# Antibody Fv designs against a bacterial carrier domain-containing protein

Target sequence: MNNIETKCVQLFSKIMGVPAKSIGDHSSPDTIEEWDSLLHVELIANLEKTFSIQISPEEGIELEDFKSIVSIVENKLH

Starting Fv, numbered sequentially along each chain: VH: QVQLVQSGAEVKKPGASVKVSCKASGYTFTDFYIHWVRQAPGQGLEWIGEFIPRRSGANYNEKFKSKATMTVDTSTNTAYMELSSLRSEDTAVYYCASIGRRRIYRDSGYWGQGTLVTVSS VL: DIQMTQSPSSLSASVGDRVTITCSASSSVRILYWYQQKPGKAPKLLIYDTSNLASGVPSRFSGSGSGTDYTFTISSLQPEDIATYYCQQQRILFATFGQGTKVEIK

Folding the sequences together gives this model.
Amino acid sequence: MNNIETKCVQLFSKIMGVPAKSIGDHSSPDTIEEWDSLLHVELIANLEKTFSIQISPEEGIELEDFKSIVSIVENKLH
Amino acid sequence: QVQLVQSGAEVKKPGASVKVSCKASGYTFTDFYIHWVRQAPGQGLEWIGEFIPRRSGANYNEKFKSKATMTVDTSTNTAYMELSSLRSEDTAVYYCASIGRRRIYRDSGYWGQGTLVTVSS
Amino acid sequence: DIQMTQSPSSLSASVGDRVTITCSASSSVRILYWYQQKPGKAPKLLIYDTSNLASGVPSRFSGSGSGTDYTFTISSLQPEDIATYYCQQQRILFATFGQGTKVEIK
Repeated sequence: MNNIETKCVQLFSKIMGVPAKSIGDHSSPDTIEEWDSLLHVELIANLEKTFSIQISPEEGIELEDFKSIVSIVENKLH
Repeated sequence: QVQLVQSGAEVKKPGASVKVSCKASGYTFTDFYIHWVRQAPGQGLEWIGEFIPRRSGANYNEKFKSKATMTVDTSTNTAYMELSSLRSEDTAVYYCASIGRRRIYRDSGYWGQGTLVTVSS
Repeated sequence: DIQMTQSPSSLSASVGDRVTITCSASSSVRILYWYQQKPGKAPKLLIYDTSNLASGVPSRFSGSGSGTDYTFTISSLQPEDIATYYCQQQRILFATFGQGTKVEIK
């Protein structure tokens, strides 16, 4: 697990209040009941802060699984 | 028996505000999201936003962020939506709906009877 | 933004007919609901999670689909089924209704 993915897991676990080991590529609002709209907005804001990146509203709408969260951070830092 | 009872019809002038109430009973208030939906005369349904009582916060449709303010009073199990700077195109029936936040509650969707808000000079 | 397009916008059918309504999304959706709304009444939930009947809903109602294409069916239309039917998608940040399909009896 690379440094970016590790930070994403830690941030997601902290914000959603779920164990880090329970988070996988297909984790989504369908598999994580804690994942609601308000925590999603908080997650986006914390990704932007942690990685010094900007995620547009249009981009944030598309981030509905953990794999896509890691992918957008990687793309923004590339 | 789950019930959502909304406040009565309102007639307002352009520029005024209105606050619609939605009193919930028959279930654990924090187990459900409260959605607000409007329907202009002869038109379809339009989603305004949702309130998450457990988080004490709202998520708004972008179209309504400067128009609507959603709050709740958990001591009375009552949701509120205030509409500001009313215009004639805000004339609609406004519904509250209680929809389960957890997967096991999704089969349970309850709607208030609607509140007609008429905006006319 | 996810646009939801229902087809047809209206239909007229006889008692006993099979009625099919489609709902097409501009991109993939996660949760799809179907509602029935009779004149002057609040919407009533019929189908949740694409294909599951809500409590107390008759078995003549059904739903199916995935991705961007969804279907709602009344297997044998009854007089009390005169209503407007709406699909609704829900994603984490927003929900969108289809424009509605008005169902009438010939």

Binding was never measured, and all structures and outcomes described here were computed.

## CDR-L3 and CDR-H2 at the target's helices

The first design combined VH Ile52→His, VL Arg30→His and VL Leu93→Lys. VH Ile52 had rested against the target's Asp36 and Leu38, VL Arg30 had formed salt bridges with its Asp30 and Glu64, and VL Leu93 had touched its Ser37, His40 and Ile61. Predicted binding was greatly reduced, and no reliable complex emerged. Lost charge pairing and lost nonpolar contact may both have contributed.

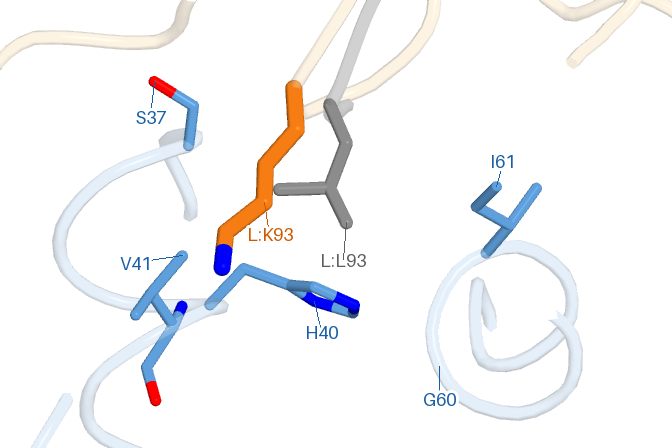
VL Leu93→Lys overlaid on the earlier pose near target Ser37, His40 and Ile61, with the old side chain gray, the new one orange and target residues blue. Only one of the repeated predictions is pictured each time, with dashes for its possible hydrogen bonds; some don't hold up in repeat predictions, and the text doesn't count them.

VL Phe94→Leu changed a CDR-L3 residue lying against the target's Ile61. Predicted affinity increased, and this design became the current lead. Leucine kept the contact, while VL Arg91 exchanged a hydrogen bond to that isoleucine's backbone for packing against it and lost its salt bridge to target Glu64. The smaller side chain may have let the loop settle more comfortably.

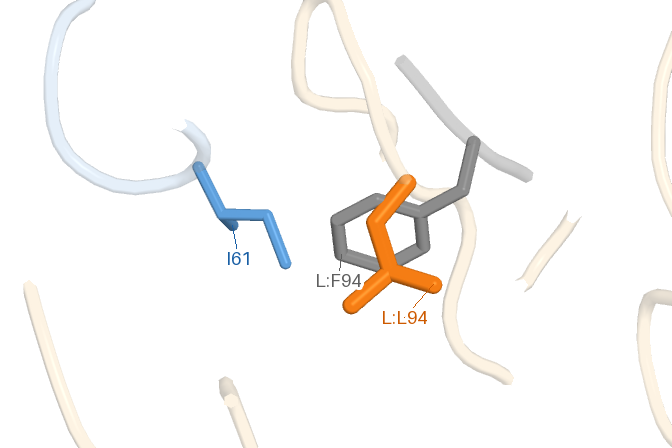
VL Phe94→Leu beside target Ile61.

In CDR-H2, VH Asn59→Arg replaced a residue touching the target's Ser37. By the model, this design was much less likely to bind than the current lead. Arginine reached further, to target Leu38 and Val41, but probably paid for bringing a charge against these nonpolar side chains.

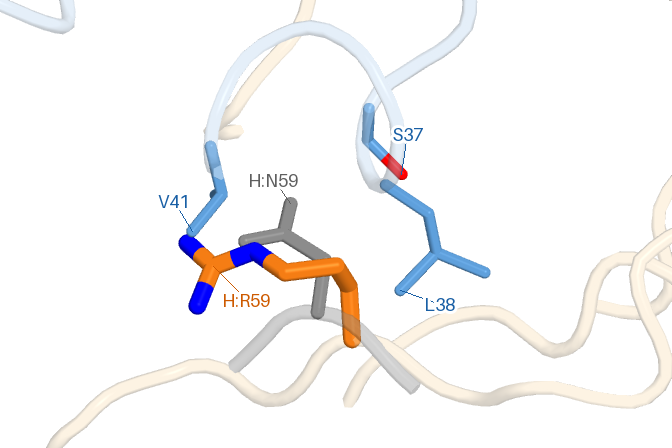
VH Asn59→Arg with target Ser37, Leu38 and Val41.

## The CDR3 loops and the region around target Ser37

VH Gly57→Ala and VH Arg103→Ser were combined with the reversion VL Leu94→Phe. The original residues had, respectively, grazed the target's Leu38, hydrogen-bonded to its Asp30 backbone and touched its Ile61. Predicted affinity decreased sharply. Serine made no lasting contact, and VH Arg102 and Arg106 lost their salt bridges, although VH Arg102 gained hydrogen bonds to the target backbone. The reversion undid an earlier gain, but the share of each substitution remained unknown.

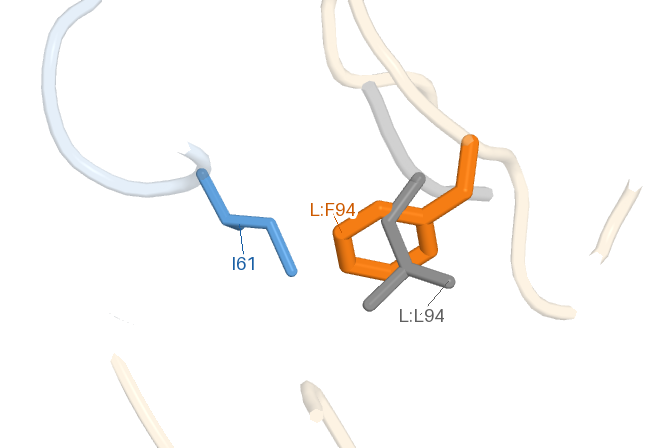
VL Leu94→Phe beside target Ile61.

The next design carried VH Asp107→Gly, VH Gly109→Glu and VL Arg91→Ser. Neither VH residue had engaged the target consistently, whereas VL Arg91 lay against its Ile61, Glu62 and Glu64, pairing with Glu62. Predicted binding was severely reduced, with no dependable pose. Removing a positive charge from this acidic patch was a plausible cause, as was a change in the shape of CDR-H3.

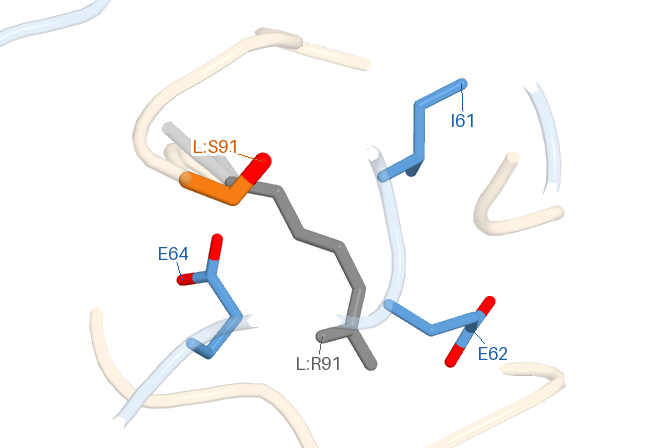
VL Arg91→Ser superposed on the earlier pose, with target Ile61, Glu62 and Glu64.

VH Asn59→Asp placed an acid where the amide had met the target's Ser37. The model rated binding less likely. Aspartate preserved the contact and is nearly the same size, which suggested that its charge was unwelcome near an already acidic surface.

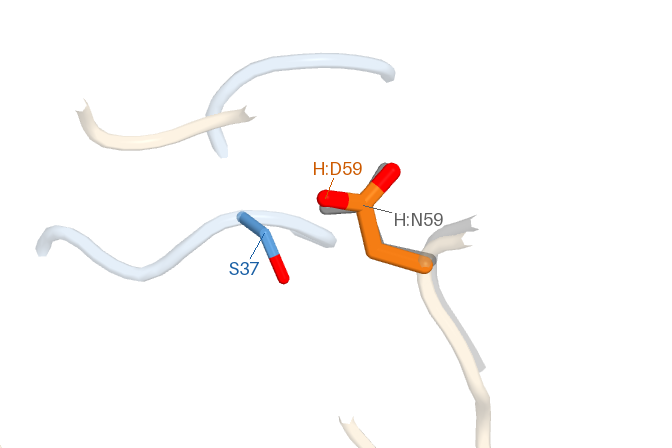
VH Asn59→Asp next to target Ser37.

VH Arg101→Ile, VH Arg106→Ala and VL Arg91→Thr removed arginines that had, in turn, brushed the target's Pro29, paired with its Asp30 and paired with its Glu62. Predicted affinity decreased. Neither new VH residue held a contact, threonine touched only target Ile61 and Glu64, and the salt bridge from VH Arg102 to target Glu33 also disappeared. Weaker charge complementarity was the likely collective cause.

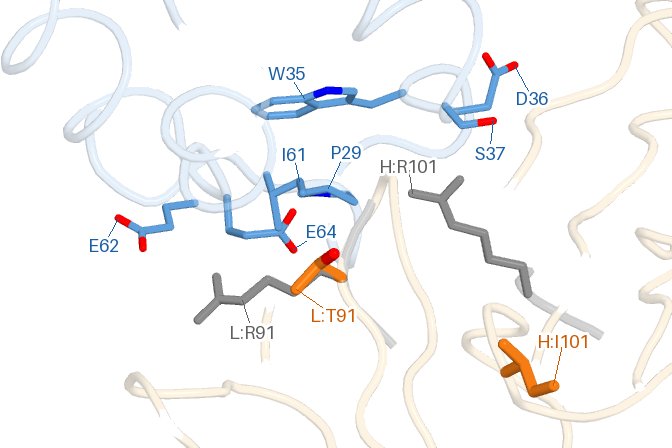
VL Arg91→Thr and VH Arg101→Ile, with target residues including Pro29, Ile61, Glu62 and Glu64.

## The light chain around target His40, Glu62 and Glu64

VL Ser27→Asn altered a CDR-L1 residue that only skimmed the target's Glu62. Predicted binding was essentially unchanged, and the current lead was retained. Asparagine stayed equally peripheral, so this edge position seemed to accept either small polar residue.

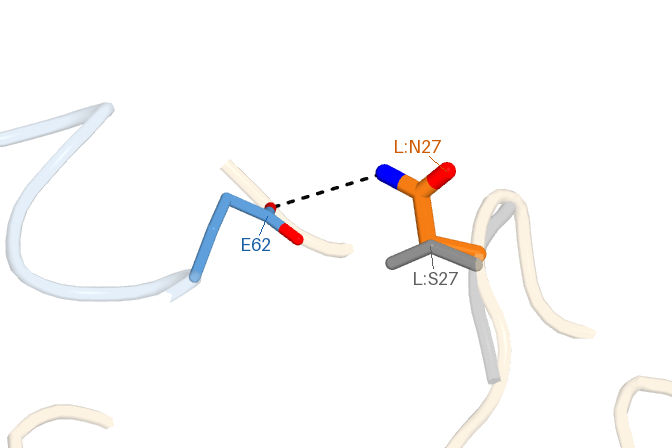
VL Ser27→Asn near target Glu62.

Another design joined VH Gly57→Ala and VH Asn59→Ser, at positions beside target Leu38 and Ser37, to VL Ile92→Lys. The isoleucine had nestled among the target's Pro29, Trp35, Ser37, His40 and Glu64, with its backbone hydrogen-bonded to Glu64. Binding became far less likely in the model, which could not place the Fv with any certainty. Burying lysine in a partly nonpolar pocket may have been costly, although the VH substitutions could not be excluded.

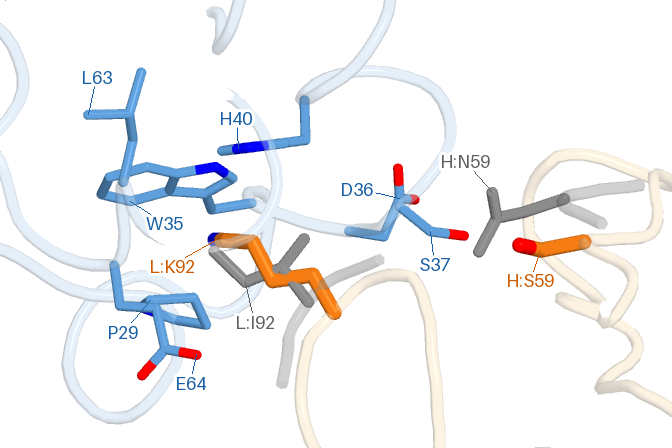
VL Ile92→Lys and VH Asn59→Ser, with target residues including Pro29, Trp35, Ser37 and His40.

VL Arg91→Asn changed, on its own, the residue spanning the target's Ile61, Glu62 and Glu64. Predicted affinity decreased steeply. Asparagine reached only Ile61 and could not replace the salt bridge to Glu62. VL Leu94 and VH Arg106 also lost their contacts, suggesting that the long, charged side chain had helped to position the whole Fv.

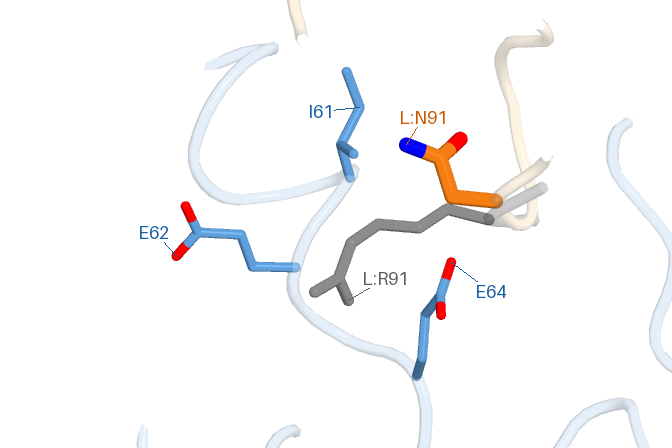
VL Arg91→Asn with target Ile61, Glu62 and Glu64.

VH Gly57→Leu and VL Ser27→Lys, at positions in marginal contact with target Leu38 and Glu62, accompanied VL Ile92→Tyr in the pocket by target Trp35. Predicted binding was strongly reduced, and no convincing pose was found. Tyrosine may have been too bulky for the pocket, but its effect was not isolated.

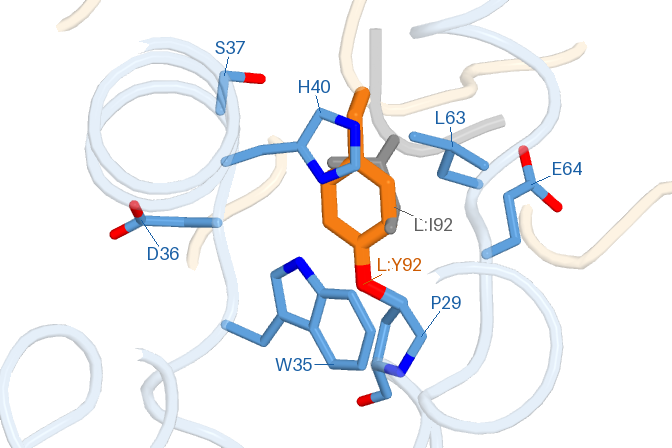
VL Ile92→Tyr among target residues including Pro29, Trp35, His40 and Glu64.

VH Gly57→Phe and VL Ile92→Leu revisited the sites by target Leu38 and Trp35, together with VL Gln90→Arg at a position without steady target contact. Predicted binding was improved, and all three substitutions passed into the current lead. Phenylalanine lay against target Ser37 and Leu38, taking over the Leu38 contact from VH Ile52. Leucine kept the pocket and backbone hydrogen bond, touching target Asp36 in place of Ser37. VL Arg90 made no lasting contact, while VL Ser27 gained a hydrogen bond to target Glu62. Better nonpolar packing was a reasonable explanation, though no single substitution could be credited.

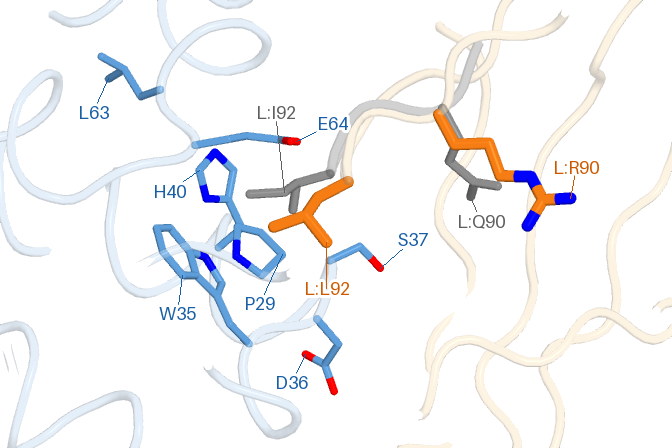
VL Ile92→Leu and VL Gln90→Arg, with target residues including Pro29, Trp35, Asp36, His40 and Glu64.

## The target's Pro29–Asp36 loop and adjoining helix

VH Arg55→Met was combined with VL Ser28→Thr and VL Arg30→Ile. VH Arg55 had paired with the target's Asp36, hydrogen-bonded to its Glu34 backbone and leaned on its Leu38 and Leu39. VL Ser28 had just reached target Glu62, and VL Arg30 had bridged target Asp30 and Glu64. The model found the design much less likely to bind and gave no trustworthy pose. Neither methionine nor isoleucine can form salt bridges, which probably weakened the hold of both chains.

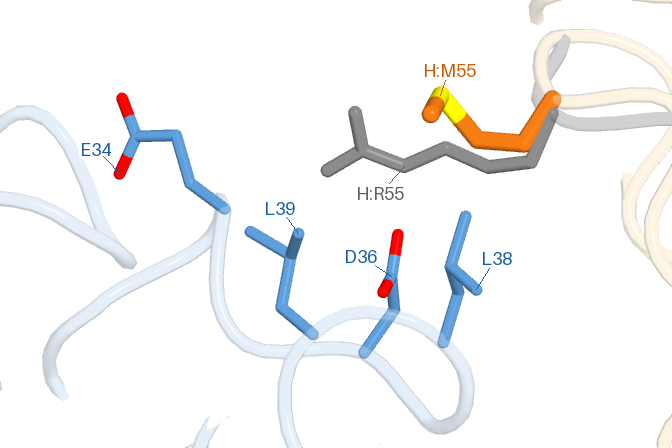
VH Arg55→Met overlaid on the earlier pose, with target Glu34, Asp36, Leu38 and Leu39.

VH Arg103→Phe replaced a residue that, in the current lead, made a salt bridge and a backbone hydrogen bond with the target's Glu33. Predicted affinity increased, and the substitution was carried forward. The ring lay along target Asp30, Thr31, Ile32 and Glu33. Broad contact with this loop apparently outweighed a charge pair, and the earlier serine would have supplied neither.

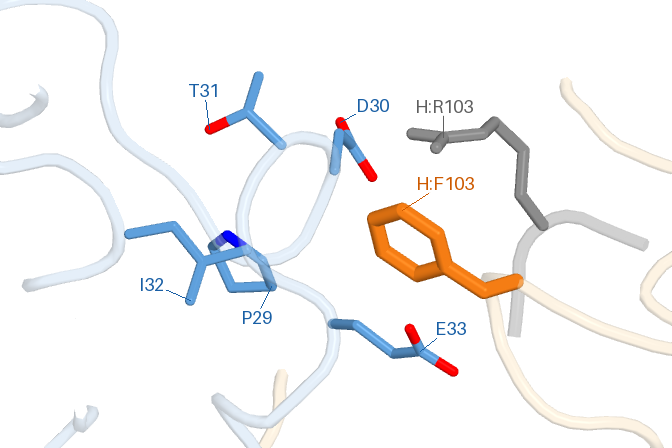
VH Arg103→Phe along target Pro29 to Glu33.

VL Leu93→Phe enlarged the residue touching the target's Ser37, His40 and Ile61. Predicted binding was markedly reduced. Phenylalanine kept the first two but left Ile61 for target Pro29, Trp35 and Asp36. VL Ser27, Arg30 and Arg91 lost interactions with target Glu62, Glu64 and Ile61, respectively, suggesting that the ring could be accommodated only by shifting the light chain.

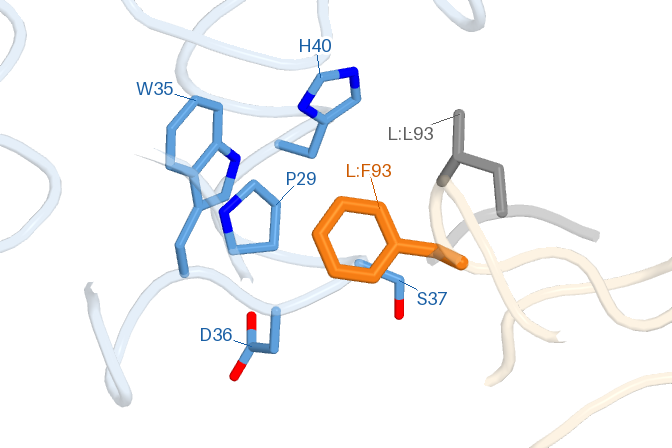
VL Leu93→Phe with the earlier binder superposed on the new pose, near target Pro29, Trp35, Asp36, Ser37 and His40.

VH Phe29→Ile, at a CDR-H1 position with no stable target contact, was paired with the reversions VH Phe57→Gly and VL Leu92→Ile, beside target Leu38 and Trp35. Binding was less likely by the model. Glycine again only grazed Leu38, isoleucine still filled the pocket, and VL Ser27 lost its hydrogen bond. New polar contacts from VH Arg54 to target Glu33 and Asp36 evidently did not compensate. The result was consistent with a benefit from VH Phe57 or VL Leu92, although VH Ile29 could have acted indirectly.

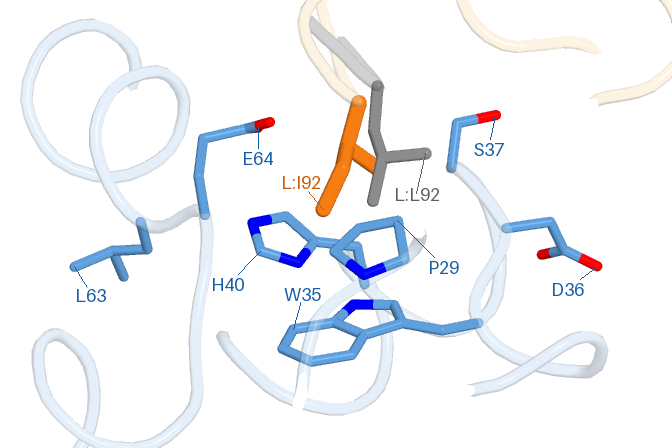
VL Leu92→Ile among target residues including Pro29, Trp35, Ser37, His40 and Glu64.

## The interface as a whole

The best design carried VH Gly57→Phe and Arg103→Phe, with VL Gln90→Arg, Ile92→Leu and Phe94→Leu. Its interface was modelled with confidence, and its predicted binding was greatly improved over that of the starting Fv.

Its sequence was: VH: QVQLVQSGAEVKKPGASVKVSCKASGYTFTDFYIHWVRQAPGQGLEWIGEFIPRRSFANYNEKFKSKATMTVDTSTNTAYMELSSLRSEDTAVYYCASIGRRFIYRDSGYWGQGTLVTVSS VL: DIQMTQSPSSLSASVGDRVTITCSASSSVRILYWYQQKPGKAPKLLIYDTSNLASGVPSRFSGSGSGTDYTFTISSLQPEDIATYYCQQRRLLLATFGQGTKVEIK

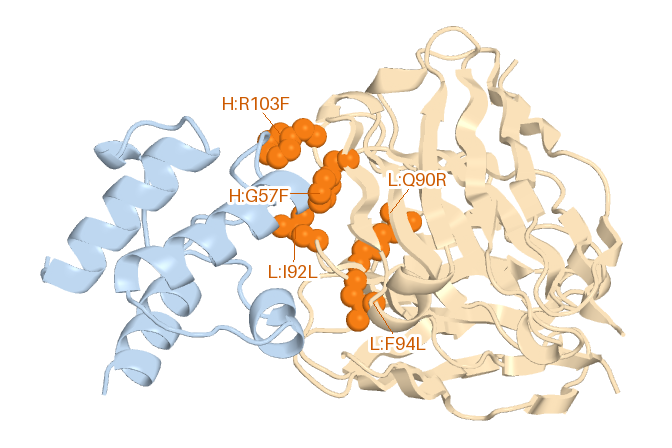
The final complex, with the target pale blue, the binder pale orange and side chains that differ from the start shown as orange spheres.

The predictions favored positive charge facing the target's acidic residues. The evidence was clearest for VL Arg91, beside target Glu62 and Glu64. VL Arg30, facing target Asp30 and Glu64, and VH Arg55, facing target Asp36, were replaced only in combinations, each of which greatly reduced predicted binding. VH Arg101 and Arg102 supplied further salt bridges to target Glu33 and Asp30.

Between these charges, the model preferred leucine at VL 92, 93 and 94, against the surface formed by target Pro29, Trp35, His40 and Ile61. Aromatic rings suited the heavy chain, at VH 103 along the target's Asp30–Glu33 stretch and, less certainly, at VH 57 over its Leu38. Beside target Ser37, the neutral VH Asn59 was preferred.

The predictions argued against either charge at VH 59, short uncharged residues at VL 91 and phenylalanine at VL 93 or 94. On the weaker evidence of combined substitutions, they also disfavored lysine at VL 92 or 93 and tyrosine at VL 92.